# Designing a minibinder against ribosome-recycling factor

How does a small protein grip a helical surface crowded with charges of both signs? This site on ribosome-recycling factor from Gammaproteobacteria mixes arginines, histidines and acidic residues with a few hydrophobic side chains. Any polar group that a binder covers gives up water and needs a suitable partner in return.

Target sequence: MELIDEIKDDADVRMGKSLQALHDAFARIRTGRAHPSLLNSVRVPYYGADTPIQQVATITVEEGRTLVISPWEKKMLPEIEKALLRRDRGLTPAASADVVRLPLPPLSEENRRDLTRQARHEAEHTRVAMRNVRRDAIHDVRDFLKEKEITEDDAFKAEGEIQKITDDHIQEVDEALQRKEADLLEI

Starting minibinder, 68 residues: SKEPIRRKYETQLAYIQRDLPIDQADLAAVQASGIDSPIVRAEIARLKRDIASAKRRIVSVKSILANL

The binder meets the site with two helices and their connecting loop. Every residue named below with a number above 100 is the target's, and the rest are the binder's. All structures and binding changes here are computed, not measured. Each variant is compared with the baseline, the best design up to that point.

## A29->W / S37->Y

Should we worry that A29->W / S37->Y might wreck binding? Yes, binding is predicted to worsen sharply. In the baseline, A29 on helix 1 grazes target R131, and S37 in the loop hydrogen-bonds to target H125. The variant has no reliable pose. Either large ring might crowd the interface, but their effects cannot be separated.

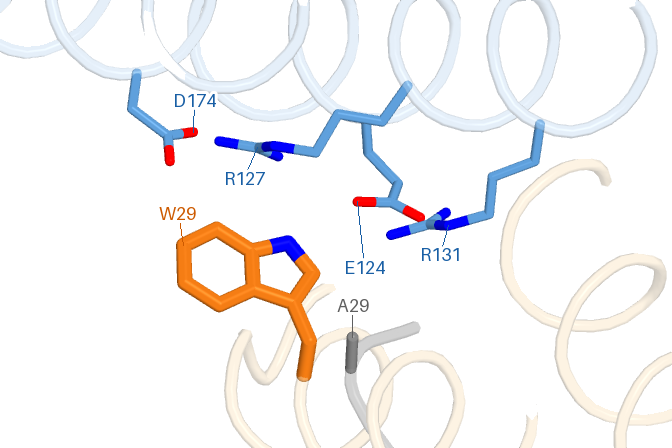
A29->W near target E124, R127 and R131, with the old side chain gray, the new one orange and target residues blue. Only one of the repeated predictions is pictured each time, with dashes for its possible hydrogen bonds; a bond that most other predictions lack is treated as absent in the text.

## V30->L

Is V30->L bad news for binding? Yes, predicted binding suffers. V30 on helix 1 only brushes target E124 and R131, whereas leucine packs against E124. Closer contact is not automatically better: the longer hydrocarbon may shield the carboxylate from water without offering it a partner.

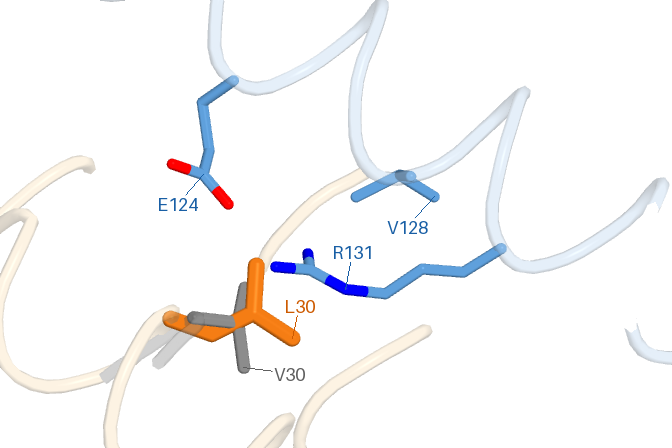
V30->L beside target E124, V128 and R131.

## V30->R

What happens to binding with V30->R? It is predicted to get much weaker, and the model cannot place the binder confidently. Arginine could in principle pair with target E124, but it also brings positive charge toward R131. Together with the leucine result, this suggests little room beyond valine.

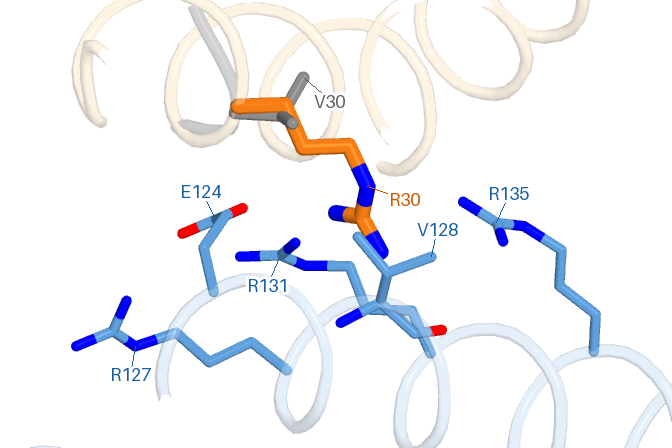
V30->R overlaid on the baseline pose, near target E124, R127 and R131.

## E43->T / L47->Y

Is binding preserved in the E43->T / L47->Y variant? No, it is predicted to fall steeply. On helix 2, E43 packs against target V128 and forms a salt bridge with R135, which L47 barely reaches. No dependable pose emerges. Threonine cannot keep the salt bridge, though the bulky tyrosine may share the blame.

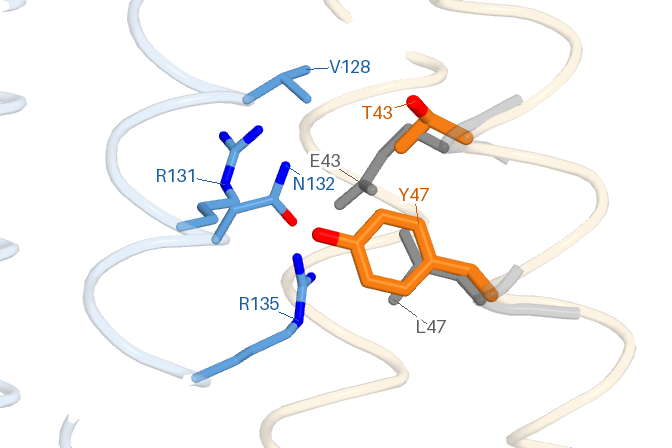
E43->T / L47->Y overlaid on the baseline pose, near target V128, R131 and R135.

## I35->M / E43->D

Is there reason to fear for binding with I35->M / E43->D? Yes, a large loss is predicted, with no convincing pose. Loop residue I35 normally rests against target R120, H121 and E124. Aspartate keeps the charge at 43 but shortens its reach, while methionine trades a branched side chain for a flexible one. Either could be responsible.

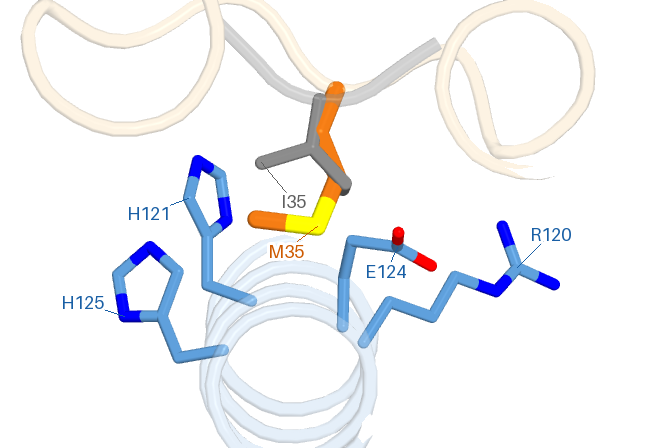
I35->M overlaid on the baseline pose, near target R120, H121 and E124.

## D19->N / S37->K

Does D19->N / S37->K spell trouble for binding? Yes, predicted binding suffers badly, and the pose becomes uncertain. Asparagine removes the charge that pairs D19 on helix 1 with target R142. Lysine puts a long cation where serine hydrogen-bonds to target H125. This variant alone cannot show which matters.

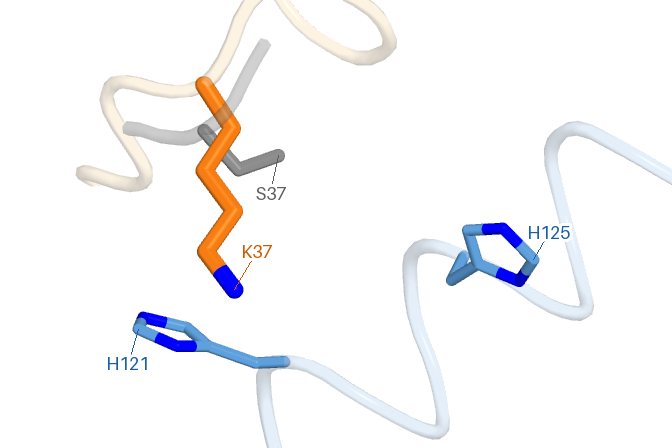
S37->K near target H121 and H125.

## E43->V

What does E43->V do to binding? Predicted binding gets far weaker, with no trustworthy pose. This time position 43 changes alone. Valine might seem a good neighbor for target V128, but it is short, less comfortable in a helix and unable to pair with R135. The glutamate's charge and reach probably both count.

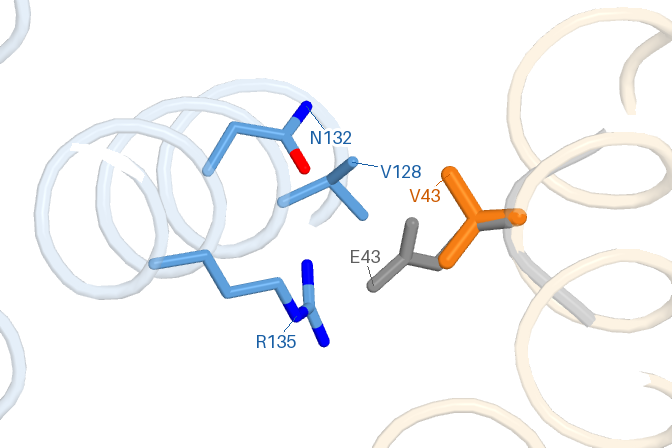
E43->V overlaid on the baseline pose, near target V128, N132 and R135.

## Y15->M / A29->S

Does the Y15->M / A29->S variant preserve binding? Binding is predicted to be preserved and improved. On helix 1, Y15 lies against target R142 and L145, whereas methionine packs on F156, a natural partner for a flexible hydrophobic chain. Position 29 loses its faint touch on R131. Elsewhere, binder K8 gains packing on E152, and E43 adds a salt bridge to R131.

The fit may improve through this wider adjustment, but neither substitution can be credited alone. Both enter the baseline.

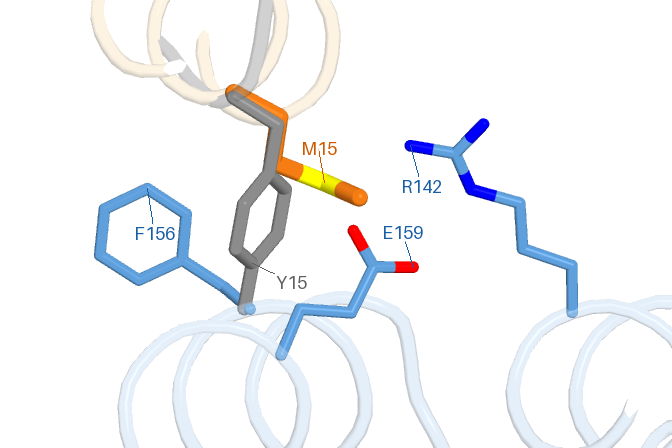
Y15->M near target R142, F156 and E159, with the earlier binder overlaid on the variant's pose.

## M15->Y / R46->K

Should we worry about M15->Y / R46->K? No, predicted binding is about the same. The restored tyrosine packs on target F156 and E159 and hydrogen-bonds to the F156 backbone. On helix 2, lysine loses R46's hydrogen bond to N132 but remains against the like-charged R135. Binder V30 gains packing on E124, while K8 and T11 lose theirs on E152. These changes may offset each other, and the baseline stands.

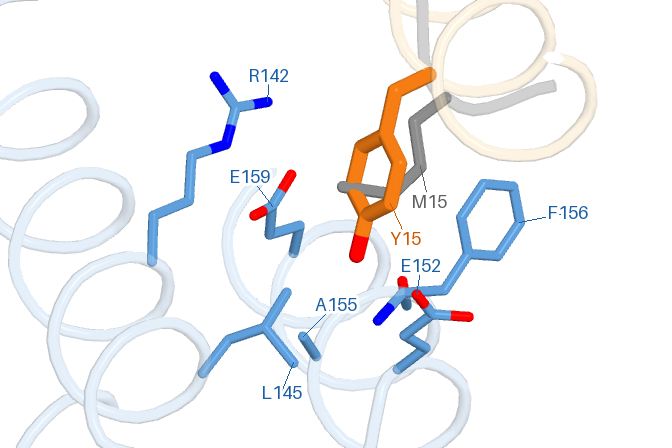
M15->Y near target A155, F156 and E159.

## D26->A

Is D26->A bad news for binding? Yes, the predicted loss is large, and no reliable pose remains. D26 on helix 1 both packs against target R131 and forms a salt bridge with it. Alanine removes the carboxylate, so this charge pair probably helps anchor the binder.

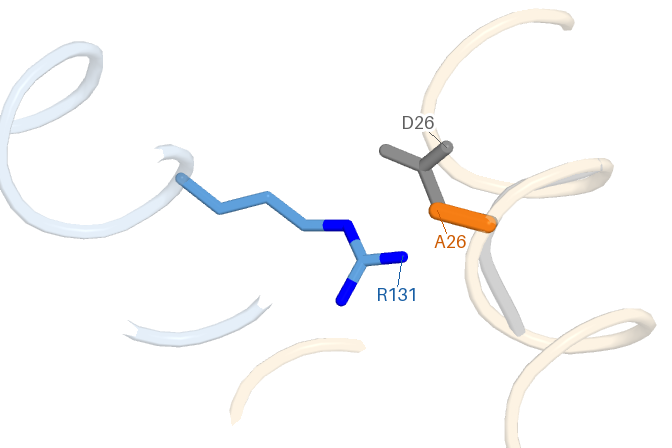
D26->A overlaid on the baseline pose, beside target R131.

## D19->A

What happens to binding if we go with D19->A? It is predicted to improve. D19 forms a salt bridge with target R142 but also sits near the negative E159. Alanine makes no lasting target contact, and binder D50 gains a salt bridge to R135.

Relief from repulsion, perhaps helped by alanine's preference for helices, may outweigh the lost pairing. This also casts suspicion on the lysine in D19->N / S37->K. A19 joins M15 and S29 in the baseline.

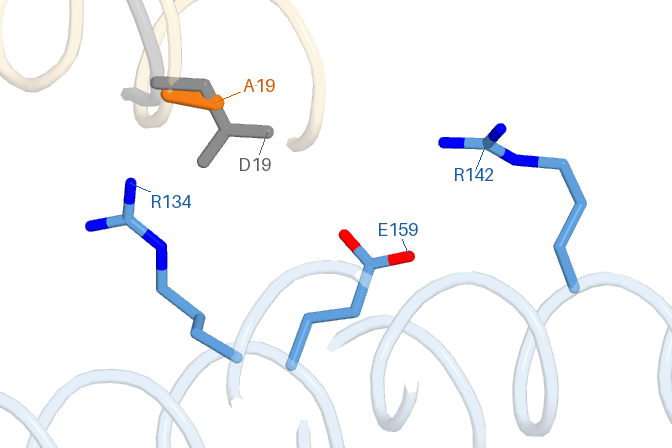
D19->A near target R134, R142 and E159.

## T11->R / E43->P

Is binding preserved with T11->R / E43->P? No, it is predicted to drop drastically, leaving the pose unresolved. T11 on helix 1 packs against target E152 and F156, where arginine adds considerable bulk. Proline removes E43's bridges to R131 and R135 and probably distorts helix 2. That could suffice, so arginine's effect stays unknown.

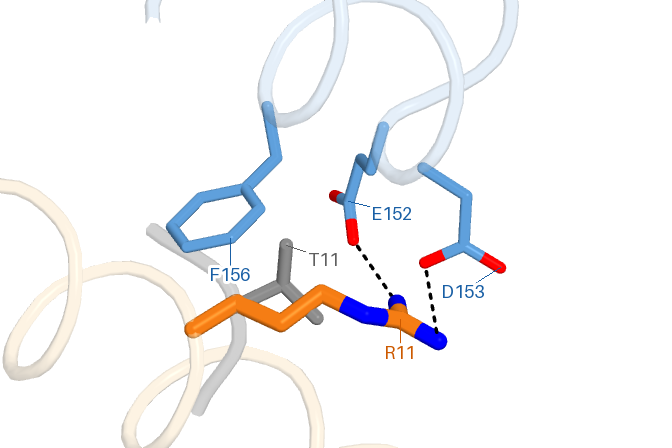
T11->R near target E152, D153 and F156.

## T11->A

Should we fear that T11->A might harm binding? Yes, binding is predicted to worsen. Alanine only grazes target E152 and no longer packs on F156. Nearby, binder R7 loses its salt bridge to D153, K8 its packing on E152, and A14 its packing on F156. New contacts from M15 to R142 and S33 to E124 evidently do not compensate. Threonine seems to help seat this end of helix 1.

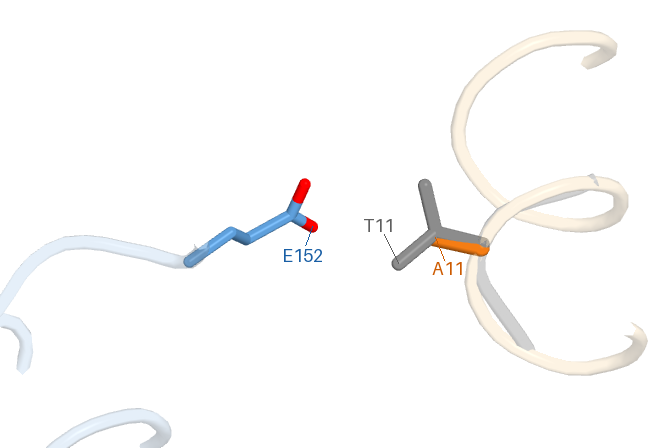
T11->A beside target E152, with the earlier binder overlaid on the variant's pose.

## D23->Q / R46->Y

Is D23->Q / R46->Y bad news for binding? No, the prediction is neutral. On helix 1, glutamine gives up D23's salt bridge to target R134. Tyrosine loses R46's hydrogen bond to N132 and hardly meets R135, but removes a positive charge from beside it. Binder R7 also loses D153, while S33 gains packing on E124. Reduced repulsion may balance the losses, and the baseline is kept.

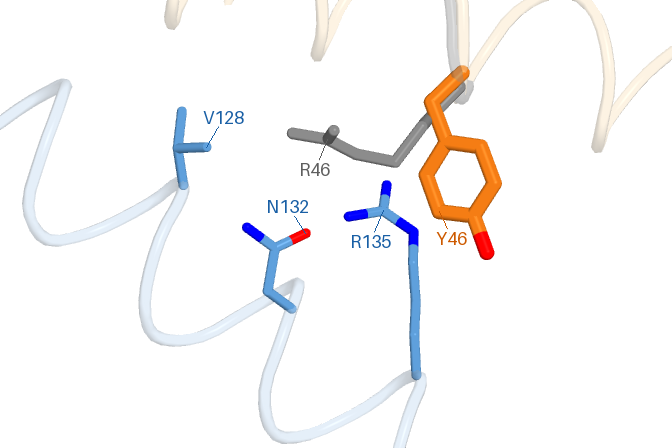
R46->Y near target V128, N132 and R135.

## L47->V

What becomes of binding with L47->V? Very little changes in the prediction. Leucine and valine both just skim target R135, and binder S33 picks up packing on E124. Position 47 seems peripheral enough to accept a smaller side chain. The baseline retains leucine.

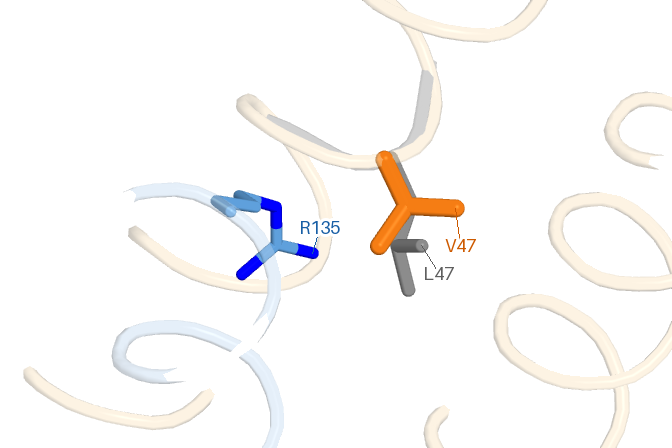
L47->V beside target R135.

## I35->V

Is binding preserved in the I35->V variant? Yes, it is predicted to be essentially preserved. Valine keeps the loop's packing on target H121 and E124 and also meets R120. Binder S33 gains contact with E124, while D50 loses its bridge to R135. Either branched hydrophobic residue appears adequate, and I35 stays.

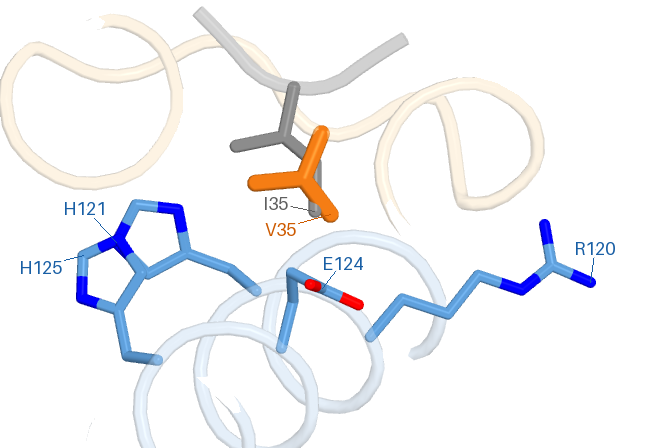
I35->V near target R120, H121 and E124.

## M15->L / E43->K

Should we worry that M15->L / E43->K might wreck binding? Yes, binding is predicted to be far worse, with no credible pose. M15 packs on target A155 and F156, and leucine is at least similarly hydrophobic. Lysine, however, reverses the charge facing R131 and R135. Repulsion is the likelier cause, although the pair does not isolate it.

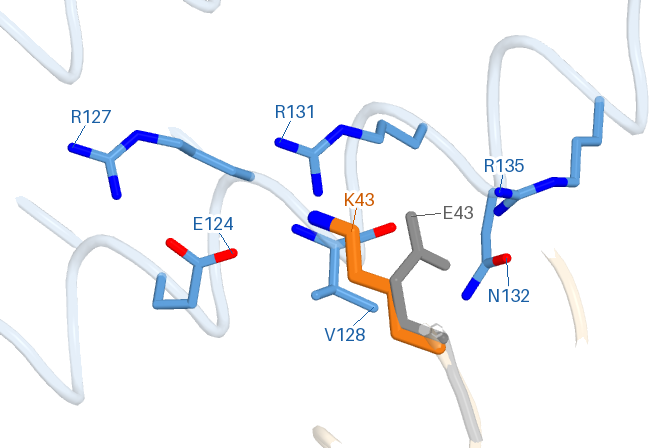
E43->K overlaid on the baseline pose, near target V128, R131 and R135.

## The resulting design

The best design carries Y15->M / D19->A / A29->S. Its predicted binding is far better than that of the start, and its interface is modelled with confidence.

Final sequence: SKEPIRRKYETQLAMIQRALPIDQADLASVQASGIDSPIVRAEIARLKRDIASAKRRIVSVKSILANL

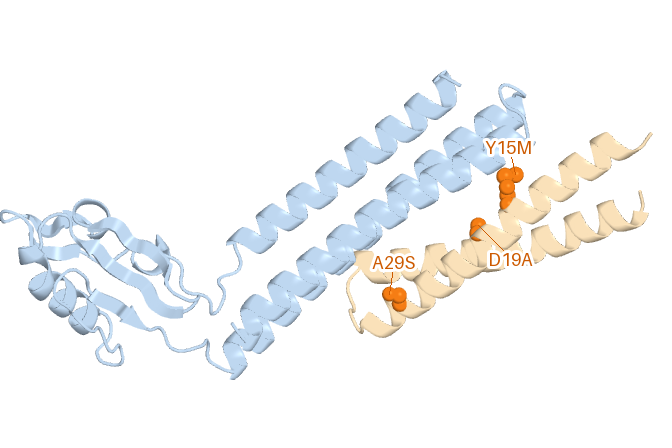
The final complex, with the target pale blue, the binder pale orange and side chains that differ from the start as orange spheres.

## What this target wants

The predictions favor acidic side chains facing the target's central arginines: D26 against R131 and R134, and E43 against R131 and R135. Replacing either alone brings a large predicted loss, and every variant altered at 43 fares badly, even the one with aspartate. Position 19 is different: beside target E159, neutral alanine is favored over an acid.

Around target E152 and F156, the models favor threonine over alanine at 11, with methionine or possibly tyrosine packing at 15. In the loop, they accept isoleucine or valine at 35 against H121 and E124. The small, polar S37 is worth keeping for its hydrogen bond to H125, although its replacements appear only in pairs. Positions 23, 46 and 47 look more forgiving.

The predictions argue against longer side chains at 30, trimming T11 and removing the charge at 26 or 43. They favor judging each salt bridge together with the other charges around it.